Student: The target is a phosphoesterase from the FCB group: MLIGVISDTHGLLDQKVEERFAGVDLILHGGDVGGRDILERLSGSAPVCAVRGNVDAGDRECSSLPESLLITVGGAHIYMTHIFTPCRDGIVGDDAHGARVVVFGHSHQQYLEDYDDVLYFNPASAGRKRFANPRSVGIMEVADGAVKARFLSLE

The starting nanobody, numbered sequentially, is: QVQLVESGGGLVQAGGSLRLSCAASGFPIMLVDVHWYRQAPGKEREWVAAILNDGDSTHYADSVKGRFTISRDNAKNTVYLQMNSLKPEDTAVYYCNVKNKVFWNLPPDYWGQGTQVTVSS

Structure prediction before any mutation:
Amino acid sequence: MLIGVISDTHGLLDQKVEERFAGVDLILHGGDVGGRDILERLSGSAPVCAVRGNVDAGDRECSSLPESLLITVGGAHIYMTHIFTPCRDGIVGDDAHGARVVVFGHSHQQYLEDYDDVLYFNPASAGRKRFANPRSVGIMEVADGAVKARFLSLE
Amino acid sequence: QVQLVESGGGLVQAGGSLRLSCAASGFPIMLVDVHWYRQAPGKEREWVAAILNDGDSTHYADSVKGRFTISRDNAKNTVYLQMNSLKPEDTAVYYCNVKNKVFWNLPPDYWGQGTQVTVSS
């Protein structure tokens, strides 16, 4: 199972996203979508699961997106929510709900760490460039409960 | 375009077997909970079986336990209902139902059109 991971589009879908997500089976959107049009355009590449971010509460169509979701794909449980604090040494993070993977967004910063058998994955922002923050999406491969993830630049 | 299409119904003698299919297009069926319901003429729609997106746990109504088996083929994007030891009481239109909690473009309850199963004595 090949999964495209995108977040914080804020109403802009970069033309490179279609190319980056060529051949994915599923797209996960970590929130701050910025309008239904983003989800419609992504759906041309693969089926889309999305959660609500901060800016989506003011959008009547996107305000109906769930705050979080939990799915099982390729033998792995995936939890997705927009705002999340990962667990790590010296930090008690948010509840991962028994997931193998937590997908999140909000910070617009790339994050990819495996801690205590939970993979924490923030693909950064796919929206407009903000100062020095890199613009990217993610790719995640899931098979037999094993998960691999990487970033794909939009620069 | 999202679609659910049931097939495999027909006329069968009591004691016989049929396999129903529920094929999905436009979304991966493995990510949703899938149920079979049935409705006999003049009766309310009743729940029959489910396969869940929790590691594929399966659940059955008491009236079909041991005779019906629900399964999923993710490569074909299809859920099956294997119906064995059929009885005239199993005569109904069988509906596939998806409980959607994850896809933005599907309703919370999404139904197929149904397939007729008729069991003769």

Tutor: All structures and outcomes here are computer predictions, unconfirmed by experiment.

Student: The first trial is W104D. The binder's Trp104, in CDR3, rests against the target's Arg36, Leu39, Glu40 and Val48 and hydrogen-bonds to Ser43. Is the target predicted to be held more firmly?

Tutor: No, far less firmly, and no reliable pose emerges. A small, charged aspartate probably cannot replace the broad ring against this largely helical patch.

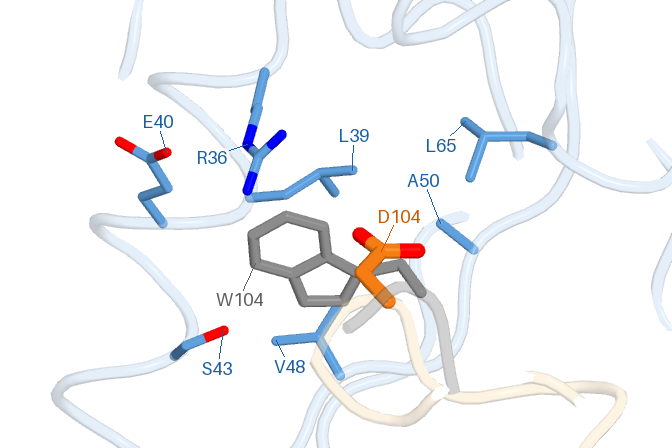
W104D laid onto the earlier pose near Arg36, Leu39, Glu40 and Ser43, with the old side chain gray, the new one orange and target residues blue. In every panel, a dashed line is a polar contact in that particular model; the text goes by what most predictions agree on, which may be fewer bonds.

Student: Next come M30E and N53H. Met30, in CDR1, touches the target's Met1 and Val73, while Asn53, in CDR2, hydrogen-bonds with its Thr72. Does binding become more favourable in the model?

Tutor: Less favourable. Both new side chains only graze the target, and the Thr72 hydrogen bonds disappear. Either change could be responsible.

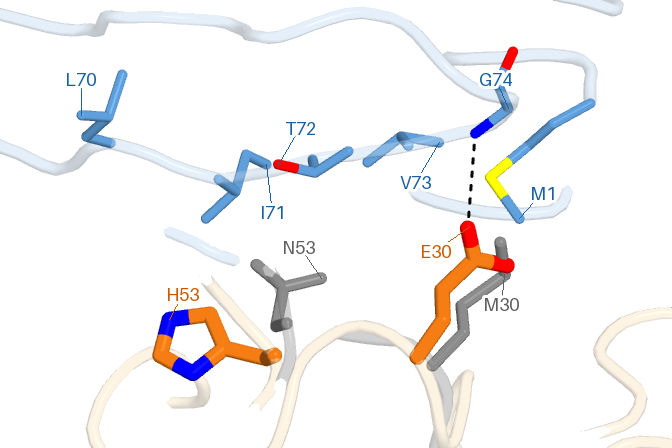
M30E and N53H near the target's Met1, Thr72 and Val73.

Student: In CDR1, Pro28 meets the target's Pro47, and Leu31 its Leu26 and Ile71. Rate P28Q with L31I: expected to help, hurt or be neutral?

Tutor: Neutral, so the starting design remains the incumbent. Ile31 keeps leucine's partners, while Gln28 trades Pro47 for Met1 and a hydrogen bond to the Asp25 backbone, perhaps an even exchange.

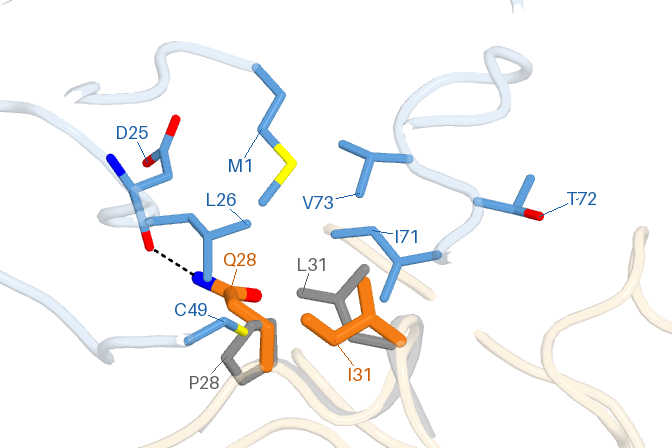
P28Q and L31I near the target's Met1, Asp25, Leu26 and Ile71.

Student: Where does P28L, replacing that same proline against Pro47, land relative to the incumbent?

Tutor: Far above it in the predictions, and it becomes the incumbent. Leu28 keeps Pro47 and also reaches the target's Leu26, probably burying more nonpolar surface. The binder's Trp104 gains a backbone-to-backbone hydrogen bond with Val48, though Asn53 loses its bonds to Thr72.

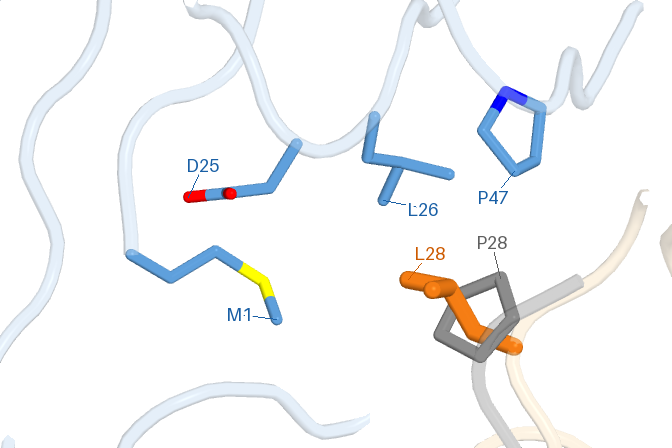
P28L beside the target's Leu26 and Pro47.

Student: Asp54, in CDR2, has no consistent contact with the target. Explain what D54V does to predicted binding.

Tutor: It leaves binding about unchanged and is not kept. Valine finds no lasting partner either.

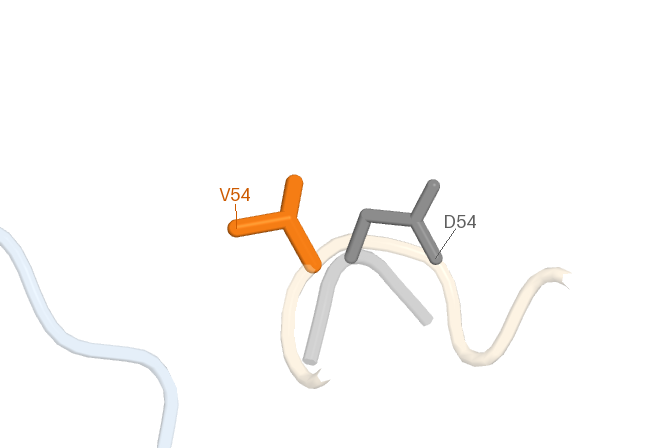
D54V, with no target residue close enough to show.

Student: Val102, in CDR3, sits against the target's Cys49, Leu69 and Ile71. I'm curious whether V102M gives a firmer modelled grip.

Tutor: No, about as firm, so valine stays. Met102 retains only Ile71, and Trp104 loses its backbone bond to Val48. The contacts don't explain why this costs so little.

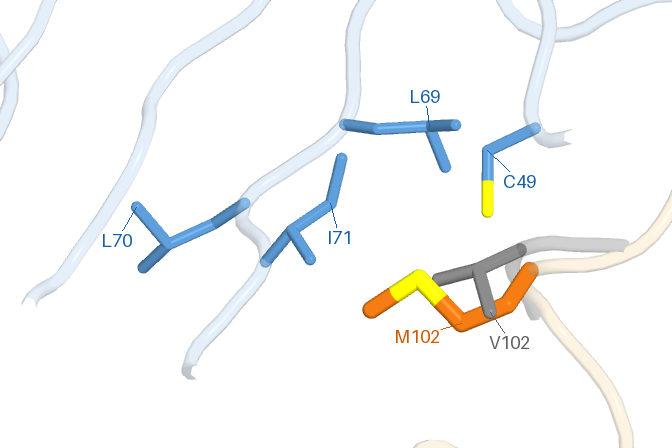
V102M near the target's Cys49, Leu69 and Ile71.

Student: W104E replaces the tryptophan that spans the target's Arg36, Leu39, Glu40 and Ser43 and bonds to Val48. How does computed binding favourability respond?

Tutor: It drops sharply. Glu104 forms a salt bridge with Arg36 and touches Leu65, but the ring's packing and the hydrogen bonds are gone. An ion pair apparently cannot repay that loss.

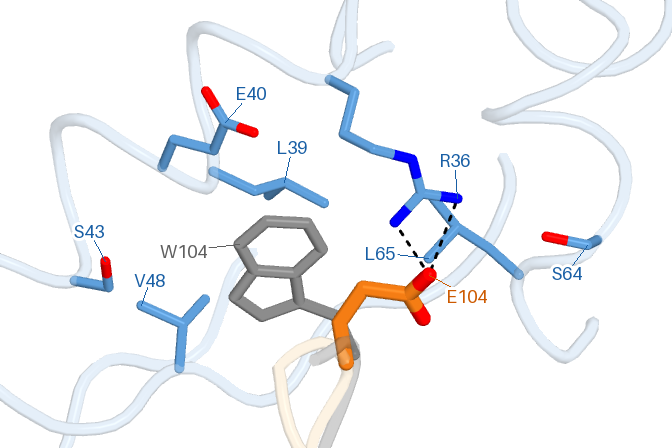
W104E near the target's Arg36, Glu40, Ser43 and Leu65.

Student: Leu31 now lies against the target's Leu26, Ile71 and Val73. Should L31K help, hurt or be neutral?

Tutor: It is predicted to hurt badly, leaving no dependable pose. Burying a charge among those hydrocarbon side chains would likely cost lysine its water without providing a partner.

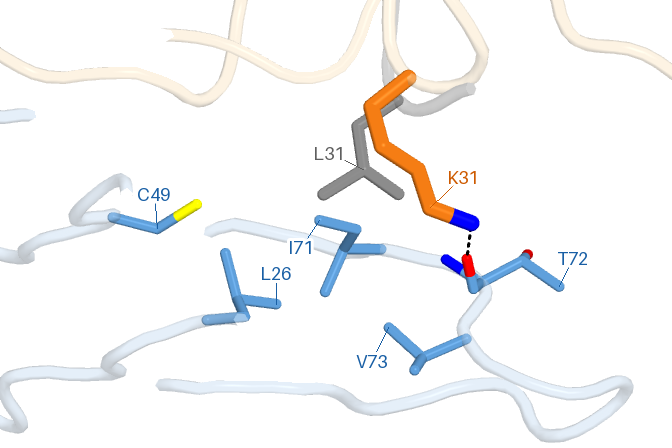
L31K near the target's Leu26, Ile71 and Val73.

Student: Gly26, in CDR1, only brushes the target's Pro47. Where do the predictions place G26A?

Tutor: On par with the incumbent, which stays. Ala26 is just as marginal, so the added methyl seems to have little to press against.

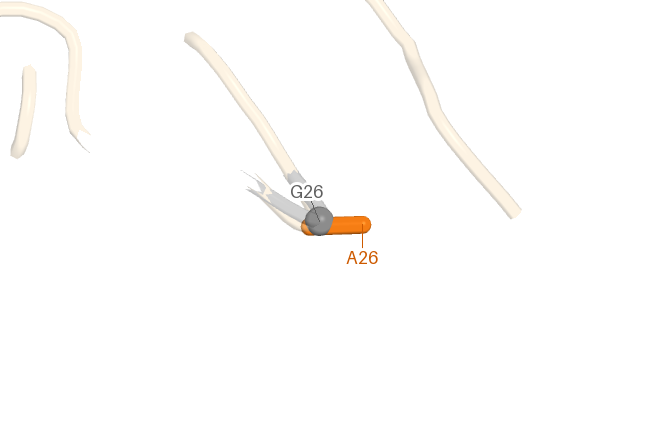
G26A, with no target residue near enough to draw.

Student: Leu28 contacts the target's Leu26 and Pro47, and Phe103, in CDR3, its Pro47 and Cys49. What do L28P and F103W together do to modelled binding?

Tutor: They impair it. Trp103 adds Leu26 and Val48, but Pro28 keeps only Pro47. The binder's Met30 also leaves Met1, Leu31 leaves Leu26, and Trp104 loses its backbone bond. Undoing P28L could explain the decline, so tryptophan's own effect is unclear.

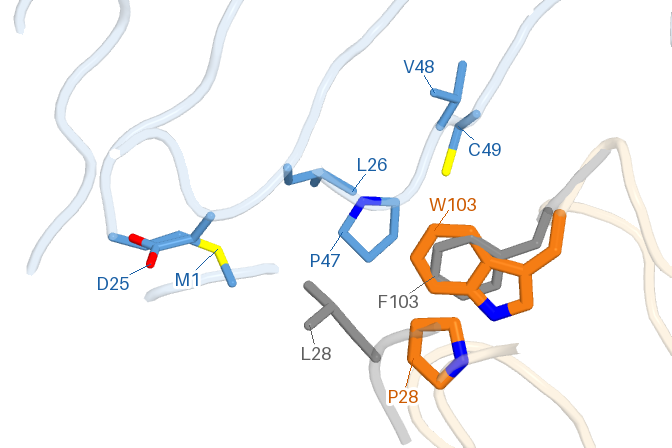
L28P and F103W near the target's Leu26, Pro47, Val48 and Cys49.

Student: Does L31M, at the leucine touching the target's Leu26, Ile71 and Val73, tighten the predicted hold?

Tutor: Yes, and it is carried forward. Met31 keeps Leu26 and Val73 but not Ile71, while the binder's Leu28 gains Met1. A flexible, nonpolar side chain may let the loop settle better.

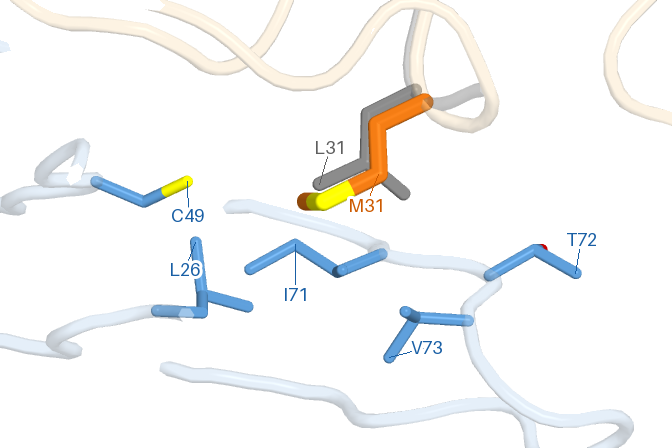
L31M near the target's Leu26, Ile71 and Val73.

Student: F103Y adds a hydroxyl to the ring resting on the target's Pro47 and Cys49. What happens to the computed favourability of binding?

Tutor: It goes down. Tyr103 has the same partners and Met31 gains Ile71, but Leu28 loses Pro47. The hydroxyl finds no hydrogen bond on the target and may disturb the neighbouring packing.

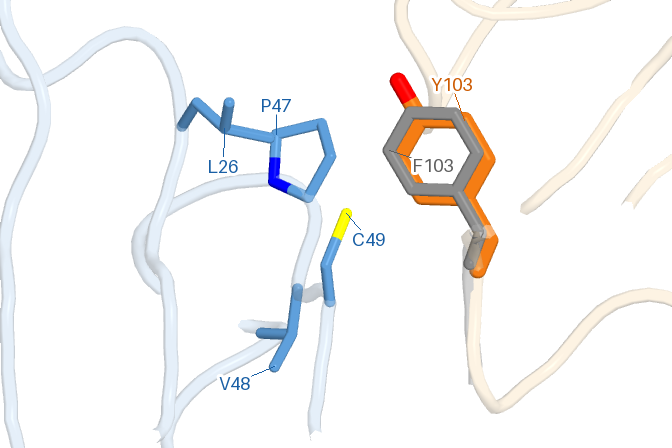
F103Y beside the target's Pro47 and Cys49.

Student: Phe27, in CDR1, skims the target's Pro47, and Asp56, in CDR2, has no stable contact. How would you rate F27M with D56G?

Tutor: Predicted neutral, and neither is kept. Both positions remain peripheral. Leu28 slips off Pro47 and Met30 off Met1, without evident cost.

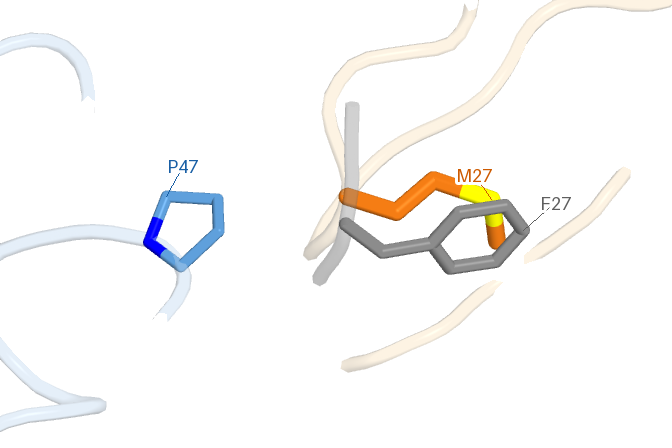
F27M near the target's Pro47.

Student: Asn53 currently just grazes the target's Thr72, and Phe103 meets its Pro47 and Cys49. Where does N53Y with F103W land in the predictions?

Tutor: Far below the incumbent. Tyr53 touches Ile71 and hydrogen-bonds to the Thr72 backbone, Trp103 adds Leu26 and Val48, and Met31 gains Ile71. Yet Leu28 loses Met1, and Trp104 its backbone bond. The bigger rings may shift the binder's seating, though neither can be singled out.

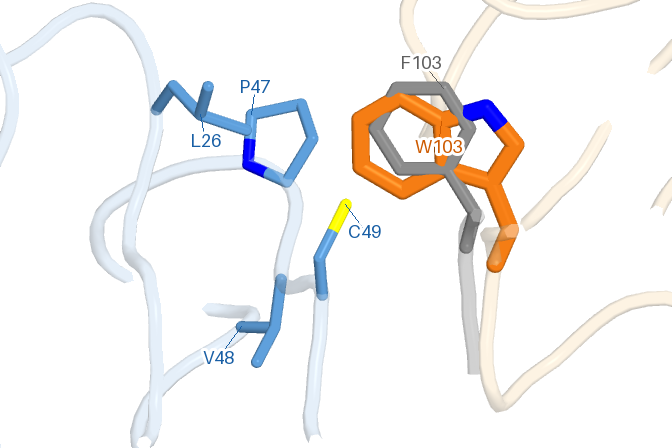
F103W near the target's Leu26, Pro47, Val48 and Cys49.

Student: Met30 touches the target's Met1 and Val73, while Asp54 has no regular partner. Explain the expected effect of M30E with D54V.

Tutor: They enhance predicted binding, and both join the incumbent. Glu30 keeps Val73 and hydrogen-bonds to the Gly74 backbone, while Val54 lightly touches Thr72 and His77. Since D54V alone was neutral, the new bond is a plausible cause. But that was an earlier incumbent, and M30E fared worse alongside N53H, so the credit stays with the pair.

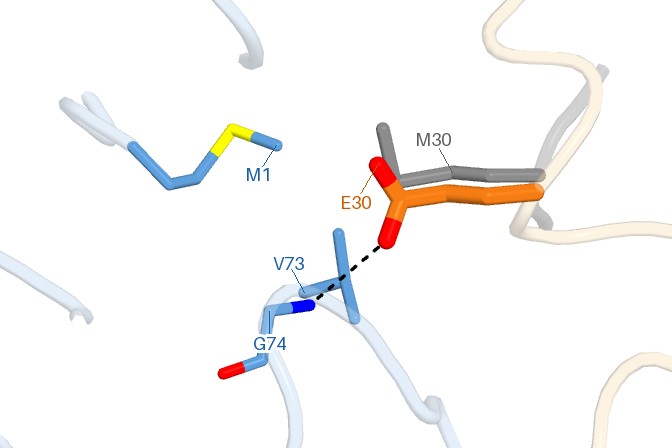
M30E near the target's Met1, Val73 and Gly74.

Student: Leu28 now nestles among the target's Met1, Leu26 and Pro47. Is L28Y predicted to bind more firmly?

Tutor: No, much less firmly. Tyr28 keeps Met1 and Pro47 and adds Asp25, with a hydrogen bond to its backbone, but loses Leu26. The ring probably fits this hydrophobic spot poorly. Proline and glutamine also missed Leu26.

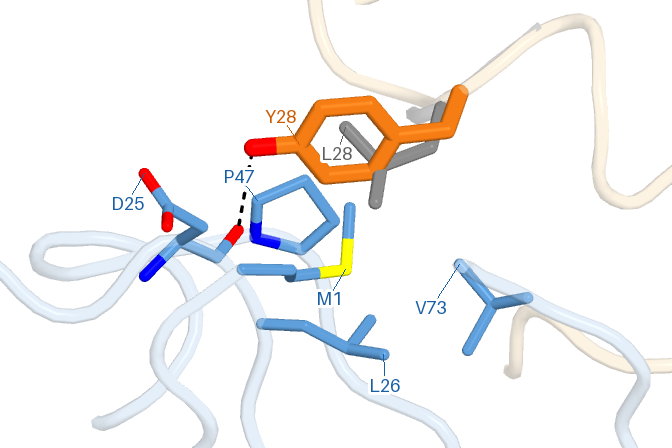
L28Y near the target's Met1, Asp25, Leu26 and Pro47.

Student: In this incumbent, Asn53 hydrogen-bonds to the backbone of the target's Thr72. How does N53R affect modelled binding favourability?

Tutor: It goes down. Arg53 makes no sustained contact, and the binder's Val102 loses Ile71 while Met31 gains it. Arginine may be too long to reproduce asparagine's close bond.

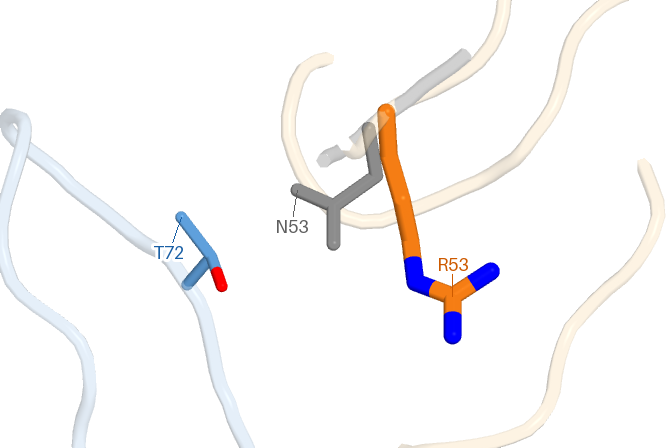
N53R near the target's Thr72.

Student: Which design is best overall?

Tutor: The one carrying P28L, M30E, L31M and D54V, predicted to bind far better than the start, with a confidently modelled interface: QVQLVESGGGLVQAGGSLRLSCAASGFLIEMVDVHWYRQAPGKEREWVAAILNVGDSTHYADSVKGRFTISRDNAKNTVYLQMNSLKPEDTAVYYCNVKNKVFWNLPPDYWGQGTQVTVSS

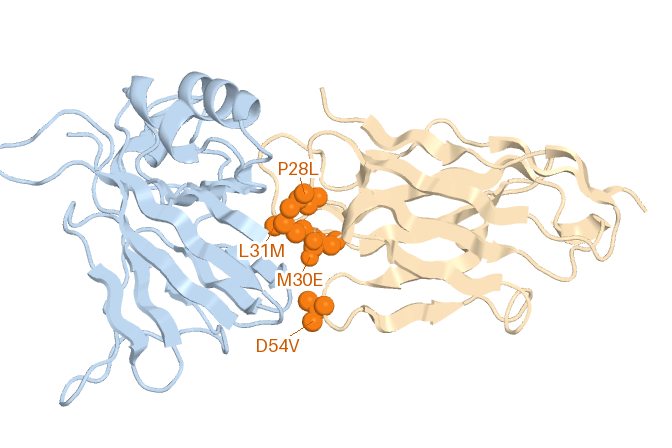
The whole final complex, with the target pale blue, the binder pale orange and side chains that differ from the start as orange spheres.

Student: What does this target want from a binder?

Tutor: The predictions favor nonpolar packing, edged with hydrogen bonds to the target's backbone. In CDR3, they favor Trp104 across the target's Arg36-to-Ser43 helix and Val48, Phe103 on Pro47 and Cys49, and a hydrophobic residue at 102 against Ile71. In CDR1, they favor Leu28 reaching the target's Leu26 and flexible Met31 against Leu26 and Val73. At the edge, they favor compact Asn53 by the target's Thr72 and, in company with Val54, Glu30 by its Gly74. Binder positions 26, 27 and 56 seem to matter little.

They disfavor acidic residues at 104, lysine at 31, tyrosine at 28 or 103, and arginine at 53. Designs with tryptophan at 103 or a ring at 53 also fared worse, though only as paired changes. A new salt bridge or hydrogen bond is not expected to pay when it sacrifices well-fitted packing.